Swapping side chains in a nanobody against HypC

The target is the hydrogenase isoenzymes formation protein HypC, from Pseudomonadota.

Target sequence: MCLAIPAKVVAIDELGENATVMLGEVKKEVSLALVDDVSVDDFVLIHVGYALNKVSEEEAEKTLRLFAQAGVTP

Starting nanobody, numbered sequentially along the chain: EVKLVESGGGLVQPGGSLRLSCAASGFTGSPNIMGWYRQTPGKQRDLVADIFRNGNAEYGDSVKGRFTISRDNTKNTVYLQMNSLKPEDTAVYYCAAYDFTTGINLYWGQGTQVTVSS

This is the structural model for those sequences.
């Protein structure tokens, strides 16, 4: 099963090539090579070190709710 | 320490009304989602209603039009107004709070019994 996890962008590097995202309590660095117009505080779906696309805060929360109900953490 | 305290449950006749309250403490802000679930013995907890911080609400199919969820973000309190109660609404009702600021967290209250019977 392919897991794409919503994560909140907390920082973007000076060149706009990578972002730091919050994935649970852990910060991770992901590539922005596959997505446009990402800003700090946006939510993005993460897979295999890449941000795939932006999602709304409400859509991210609906997904995170499902993970919480299942007891799954990334 | 996060705590969720439900109140307002009890015994009511079919067609009656109850209002449930849940006070949440120990959060540094407002929970992302608050809601109500219910459970009868031997079954999974079912969604009754939940409400996002912005006030958008979602309802289980069996309660639409009869139940209304609301929240007061300044008090971190969620309410469930239950009208036109039916015997099938009999269950333990649990308050839930989802907090995504430091993890993927779901907190539950202790539950309050609602019994709809003649």
């Amino acid at each position: 099963m392919c897991l794409a996890i919503p994560a909140k962008v907390v920082a973007i590097d000076e060149l706009g090539e990578n972002a730091t995202v919050m994935l649970g309590e852990v910060k991770k660095e992901v590539s922005l090579a596959l997505v446009d117009d990402v800003s700090v505080d946006d939510f993005v779906l993460i897979h295999v070190g890449y941000a795939l696309n932006k999602v709304s805060e409400e859509e991210a929360e609906k997904t995170l709710r499902l993970f919480a109900q299942a007891g799954v953490t990334p | 320490e996060v705590k969720l305290v439900e109140s307002g449950g009890g015994l009511v006749q079919p067609g009656g009304s109850l209002r449930l309250s849940c006070a949440a403490s120990g959060f540094t802000g407002s929970p992302n989602i608050m809601g109500w679930y219910r459970q009868t013995p031997g079954k999974q907890r079912d969604l009754v209603a939940d409400i996002f911080r912005n006030g958008n609400a979602e309802y289980g199919d069996s309660v639409k039009g009869r139940f209304t969820i609301s929240r007061d973000n300044t008090k971190n309190t969620v309410y469930l107004q239950m009208n036109s109660l039916k015997p099938e609404d009999t269950a333990v009702y649990y308050c839930a709070a989802y907090d995504f600021t430091t993890g993927i967290n779901l907190y539950w209250g202790q539950g309050t019994q609602v019994t709809v019977s003649s």

Every structure and binding effect here comes from computation, and none has been measured.

We begin with N56S, in the nanobody's CDR2, and predicted binding stays about the same. N56 makes a hydrogen bond to the target's E58, while the shorter serine only grazes that glutamate. This particular bond therefore seems to contribute little. With nothing gained, we keep the starting design.

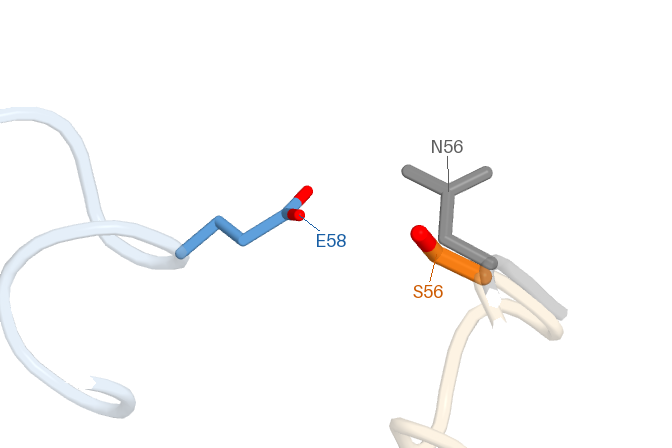
N56S beside the target's E58, with the old side chain in gray, the new one in orange and the target in blue. Here and below, any dashes link polar atoms that lie close in one sampled model; the text follows the consensus of the predictions, so the two can differ.

Next comes N32E+L106F, which is expected to be a much weaker binder. In the starting design, N32 of CDR1 hydrogen-bonds to the target's E61, and L106 of CDR3 rests against the target's A68. The variant cannot be placed reliably on HypC, so its contacts are unknown. A glutamate beside E61 could be repelled, and a phenylalanine could be too bulky, but we cannot separate those effects.

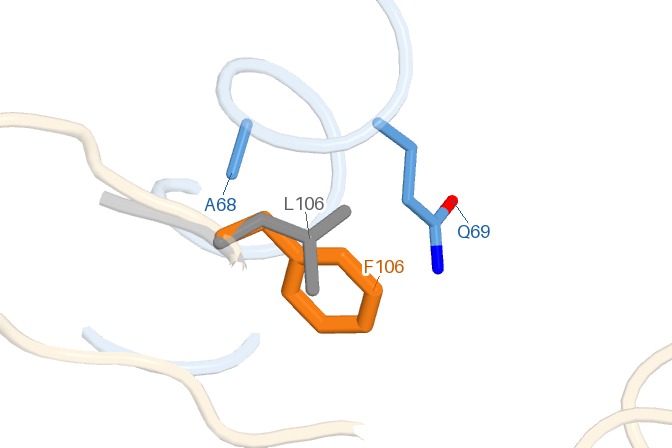
L106F near the target's A68 and Q69, with the variant superimposed on the earlier design's pose.

With F100H+G103K, both in CDR3, the modelled interface deteriorates sharply. F100 had been lying against the target's E61, L64 and R65, with G103 just brushing the target's G24 and E25. Now no dependable binding arrangement emerges. Histidine is more polar than phenylalanine, and lysine adds a long side chain where there was none, so either might unsettle the loop.

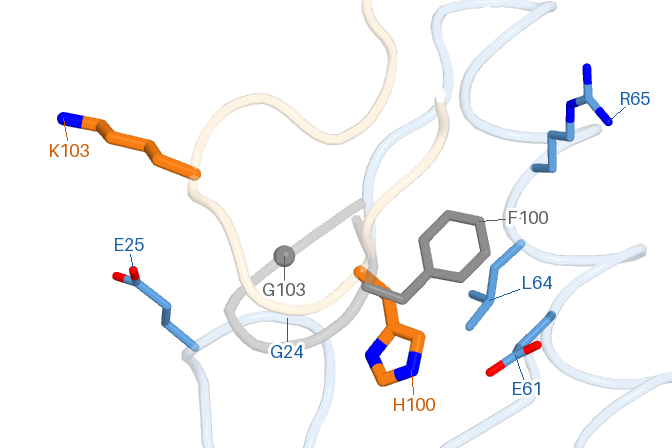
F100H+G103K among the target's G24, E25, E61, L64 and R65.

Now take R53S+I104Y, a pair predicted to boost binding. In CDR2, R53 hardly engages the target's E57, whereas serine hydrogen-bonds to the target's E57 and E61, with a backbone hydrogen bond to E61 as well. In CDR3, tyrosine keeps the isoleucine's contacts with the target's L64, F67, A68 and P74, extends to T73 and G24, and hydrogen-bonds to the G24 backbone.

Their neighbors gain too. The nanobody's F52 now meets the target's R65, its N54 hydrogen-bonds to the target's E58, and its G103 forms a backbone-to-backbone hydrogen bond with the target's G24. Both loops appear to settle in more closely, though this variant alone cannot divide the credit. It becomes the best design so far, and we carry both swaps forward.

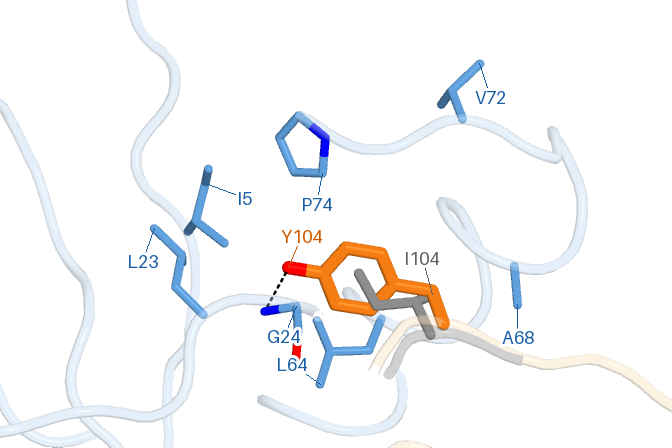
I104Y with the target's I5, L23, G24, L64, A68, V72 and P74.

On that background, N56L is predicted to diminish binding greatly. The asparagine hydrogen-bonds to the target's E58, and with leucine the nanobody's position becomes uncertain. Remember that serine gave up this bond at no apparent cost. The likelier trouble, then, is a greasy, branched side chain next to a charged carboxylate.

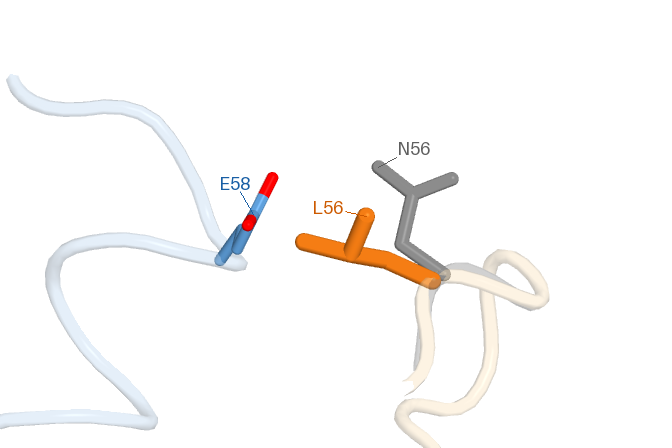
N56L next to the target's E58.

What about S53K? This variant is expected to be a weaker binder. Lysine does form a salt bridge with the target's E57, but the serine's hydrogen bonds to E57 and E61 go, and the nanobody's F52 loses contact with the target's R65. A complementary charge is apparently worth less here than the close fit of a small hydroxyl group.

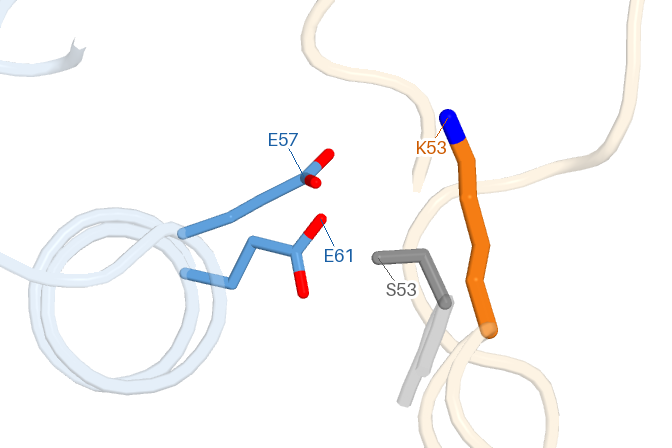
S53K with the target's E57 and E61.

At the same position we try S53H, and the modelled interface deteriorates. Histidine can form hydrogen bonds in principle, yet here it only skims the target's E57 and E61. The nanobody's N56 gains some contact with the target's E58, but its F52 again parts from the target's R65. The ring may be too large to sit as serine does, and S53 stays.

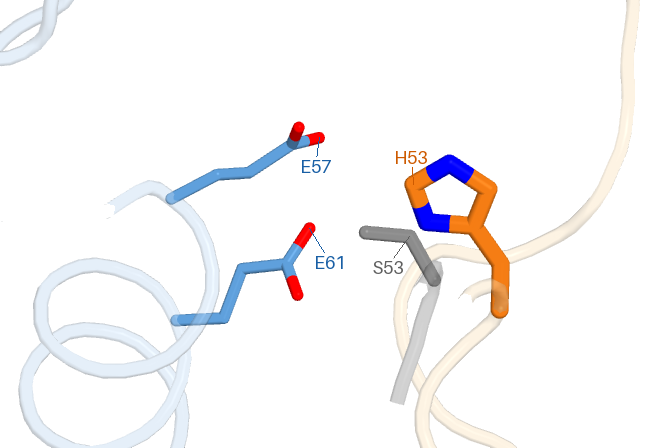
S53H alongside the target's E57 and E61.

The pair N32S+Y104I is predicted to diminish binding. Serine at 32 loses the asparagine's hydrogen bond to the target's E61. Isoleucine at 104 still lies against the target's L64, F67, A68 and P74, but gives up T73 and G24, including the hydrogen bond. The nanobody's G103 also loses its bond to G24, and its F52 leaves E61. Each swap removes interactions, so both may share in the cost.

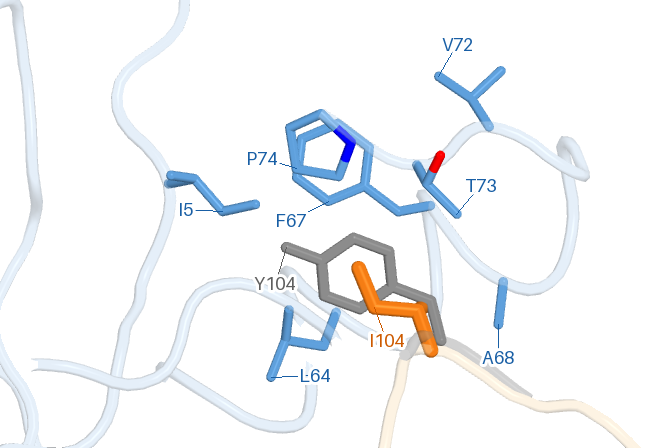
Y104I with the target's I5, L64, F67, A68, V72, T73 and P74.

When we make N54G+F100Y, the expected result is a far weaker binder. Before the swaps, N54 hydrogen-bonds to the target's E58, and F100 sits against the target's E61 and L64. Afterwards there is no trustworthy arrangement to inspect. Glycine removes the bonding side chain and may loosen CDR2, while tyrosine adds a hydroxyl that needs room and a partner. Either could be responsible.

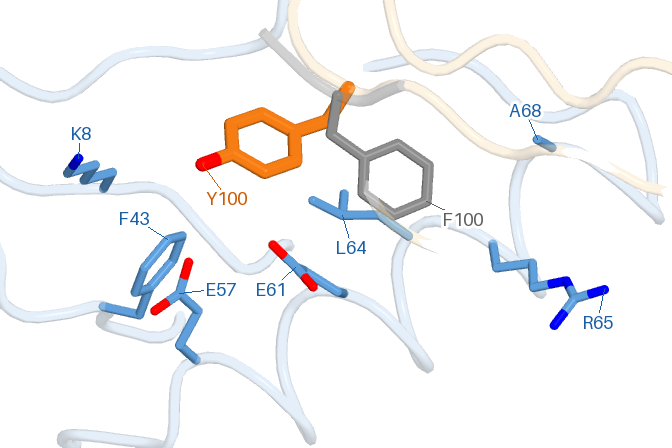
F100Y with nearby target residues, including E57, E61, L64, R65 and A68.

Now consider Y104W, with which the modelled interface improves. Tryptophan gives up the tyrosine's hydrogen bond to the target's G24 and its contact with A68. It holds on to the target's L64, F67, T73 and P74, and newly reaches I5, L23 and V72. Nearby, the nanobody's T102 comes to rest against the target's E25.

There are other costs: the nanobody's G103 and N32 lose their hydrogen bonds to the target's G24 and E61, respectively, and its F52 moves off E61. Because this is a single swap, we can credit the net gain to tryptophan, probably because its broad ring system covers more of this hydrophobic patch. W104 joins S53 in the best design so far.

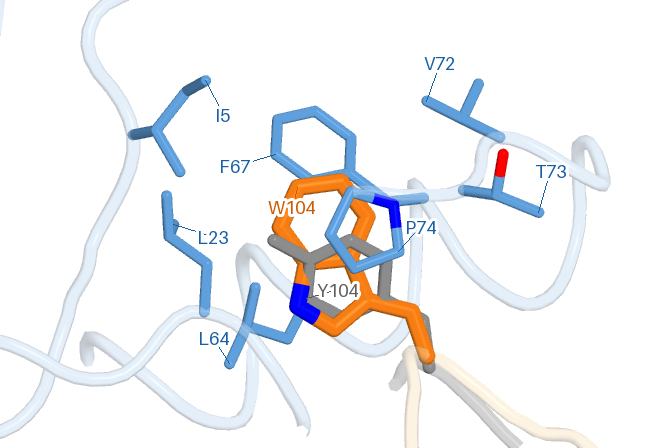
Y104W among the target's I5, L23, L64, F67, V72, T73 and P74.

From there, S53E is predicted to diminish binding severely. Where serine bonds to the target's E57 and E61, glutamate makes no lasting contact. The nanobody's N54 loses its bond to the target's E58, and its F52 leaves the target's R65. Its N32 regains a bond to E61 and its F100 reaches R65, but these do not compensate. An acid facing other acids suggests repulsion, on top of the extra bulk.

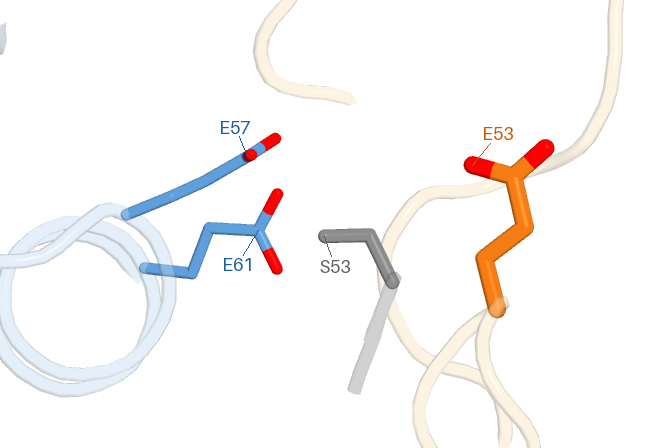
S53E near the target's E57 and E61.

Moving to N105T in CDR3, we see the modelled interface deteriorate badly. Asparagine and threonine alike make only glancing contact with the target's A68, so the contacts do not explain this result. Threonine branches close to the backbone and might alter the loop next to the nanobody's W104, but that is conjecture.

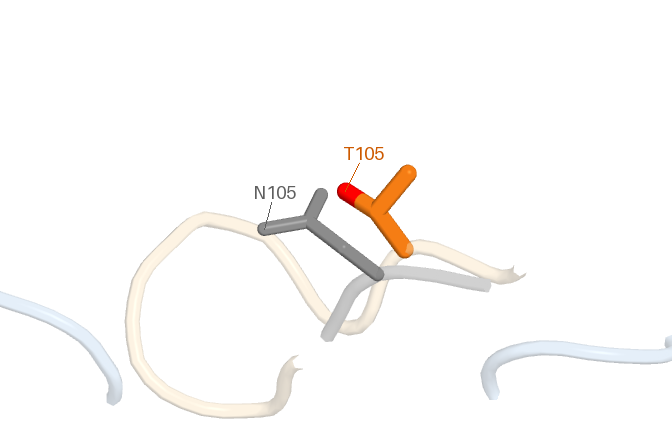
N105T, with no target residue near enough to be drawn.

The variant G103Y is expected to be a much weaker binder. The glycine lies at the fringe of the target's G24, E25 and P74, and with tyrosine the complex has no well-defined geometry. Glycine may matter here because it takes up so little room, or because it allows a backbone turn that other residues resist.

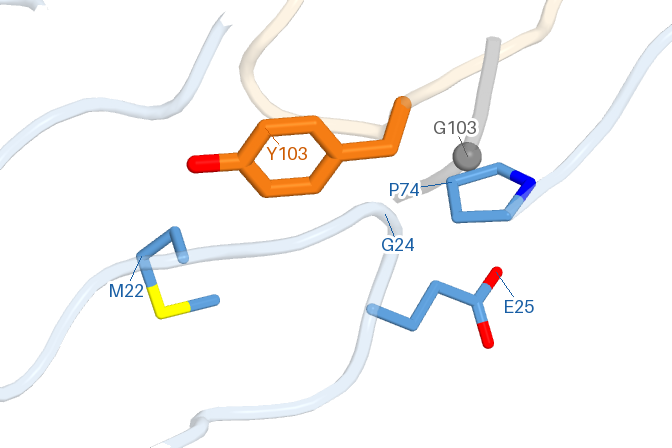
G103Y with the target's M22, G24, E25 and P74.

The nanobody has an E58 of its own, in CDR2, and the swap E58Y is predicted to diminish binding by a wide margin. This glutamate forms salt bridges with the target's K62 and R65. The tyrosine variant cannot be positioned with any certainty. A neutral ring cannot replace those charge pairs, which suggests that they help anchor the nanobody.

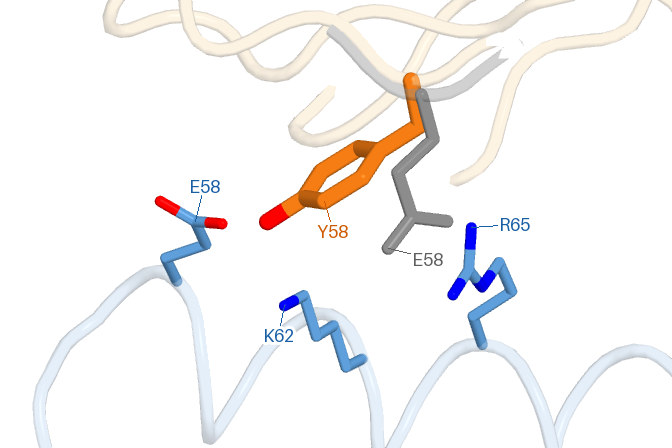
The nanobody's E58Y, overlaid on the earlier design's pose, with the target's E58, K62 and R65.

With W104I+L106V, the modelled interface deteriorates steeply. Isoleucine touches the target's L64, F67 and A68, but falls short of I5, L23 and the stretch from V72 to P74. At 106, leucine's contact with the target's Q69 gives way to valine's contact with A68. The uncovered hydrophobic patch is a plausible cause, although the valine may contribute.

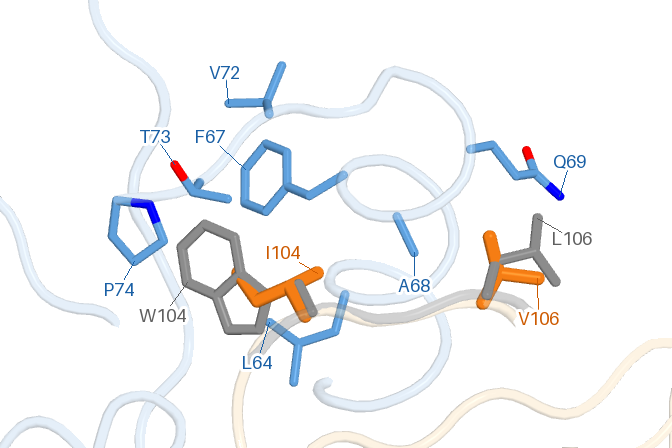
W104I+L106V with the target's L64, F67, A68, Q69, V72, T73 and P74.

Back in the nanobody's CDR2, E58K gives what is expected to be a far weaker binder. A positive side chain replaces the glutamate that paired with the target's K62 and R65, and no reliable placement is found. Repulsion is plausible, but neutral tyrosine also fared very poorly, so losing the negative charge may be enough.

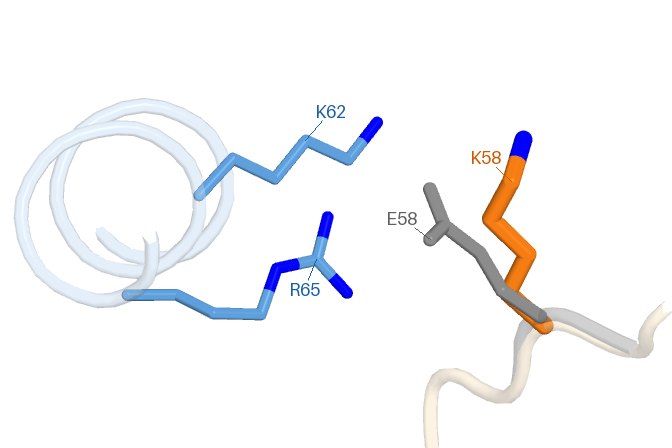
The nanobody's E58K, superimposed on the earlier design's pose, with the target's K62 and R65.

Together, T101H+W104M are predicted to diminish binding substantially. T101 only brushes the target's G24 and E25, and histidine stays similarly peripheral near G24. Methionine meets the target's L64, F67 and A68 without the tryptophan's reach across the rest of the patch. This hints that being hydrophobic is not sufficient at 104, though an effect of the histidine cannot be excluded.

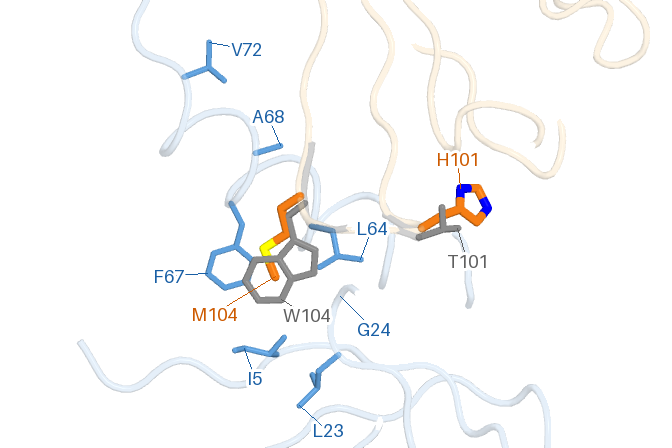
T101H+W104M with the target's I5, L23, G24, L64, F67, A68 and V72.

Then there is N54S+W104I, for which the modelled interface deteriorates greatly. Serine preserves the hydrogen bond from position 54 to the target's E58. Isoleucine contacts the target's L64, F67, A68 and P74, but loses I5, L23, V72 and T73, and the nanobody's T102 leaves the target's E25. New contacts from the nanobody's N32, N56 and L106 do not make up for it. Suspicion falls mainly on the loss of tryptophan, though the swaps are not tested separately.

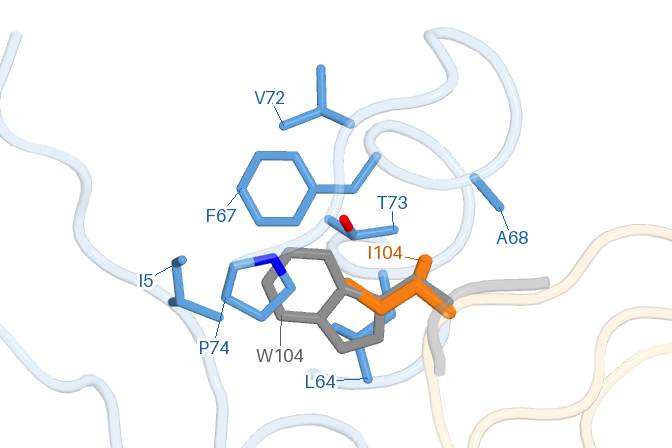
W104I with the target's I5, L64, F67, A68, V72, T73 and P74.

The best design overall is therefore the starting nanobody with R53S+I104W. It is expected to be a much stronger binder than the start, and its interface is predicted with confidence.

Final sequence: EVKLVESGGGLVQPGGSLRLSCAASGFTGSPNIMGWYRQTPGKQRDLVADIFSNGNAEYGDSVKGRFTISRDNTKNTVYLQMNSLKPEDTAVYYCAAYDFTTGWNLYWGQGTQVTVSS

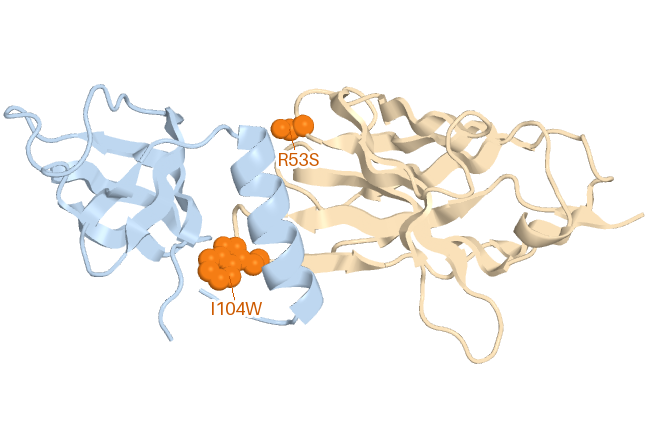
The whole final complex, with HypC in pale blue, the nanobody in pale orange and the changed side chains, S53 and W104, as orange spheres.

So what does HypC want from a binder? The predictions favor a large aromatic side chain at nanobody position 104, spanning the target's I5, L23, L64, F67 and V72 to P74. Tryptophan does best among the residues tried, even at the price of some hydrogen bonds. Every variant that replaces an aromatic ring there with isoleucine or methionine fares worse, although each also carries another swap.

Along the target's charged helix, the predictions favor a small hydrogen-bond donor at nanobody position 53, with serine facing the target's E57 and E61, and a glutamate at nanobody position 58 facing the target's K62 and R65. The nanobody's N54 and N56 offer polar partners to the target's E58, and serine is tolerated at 56. Its D50 pairs with the target's R65, while its I33, F52, Y98 and F100 cover the helix, though none of those is tested on its own.

As for what to avoid, the predictions argue against bulky or acidic residues at nanobody position 53, leucine at 56 and losing the acid at 58. They also favor keeping G103 and N105 on either side of the tryptophan, where a single swap can be very costly even though the residue hardly meets the target.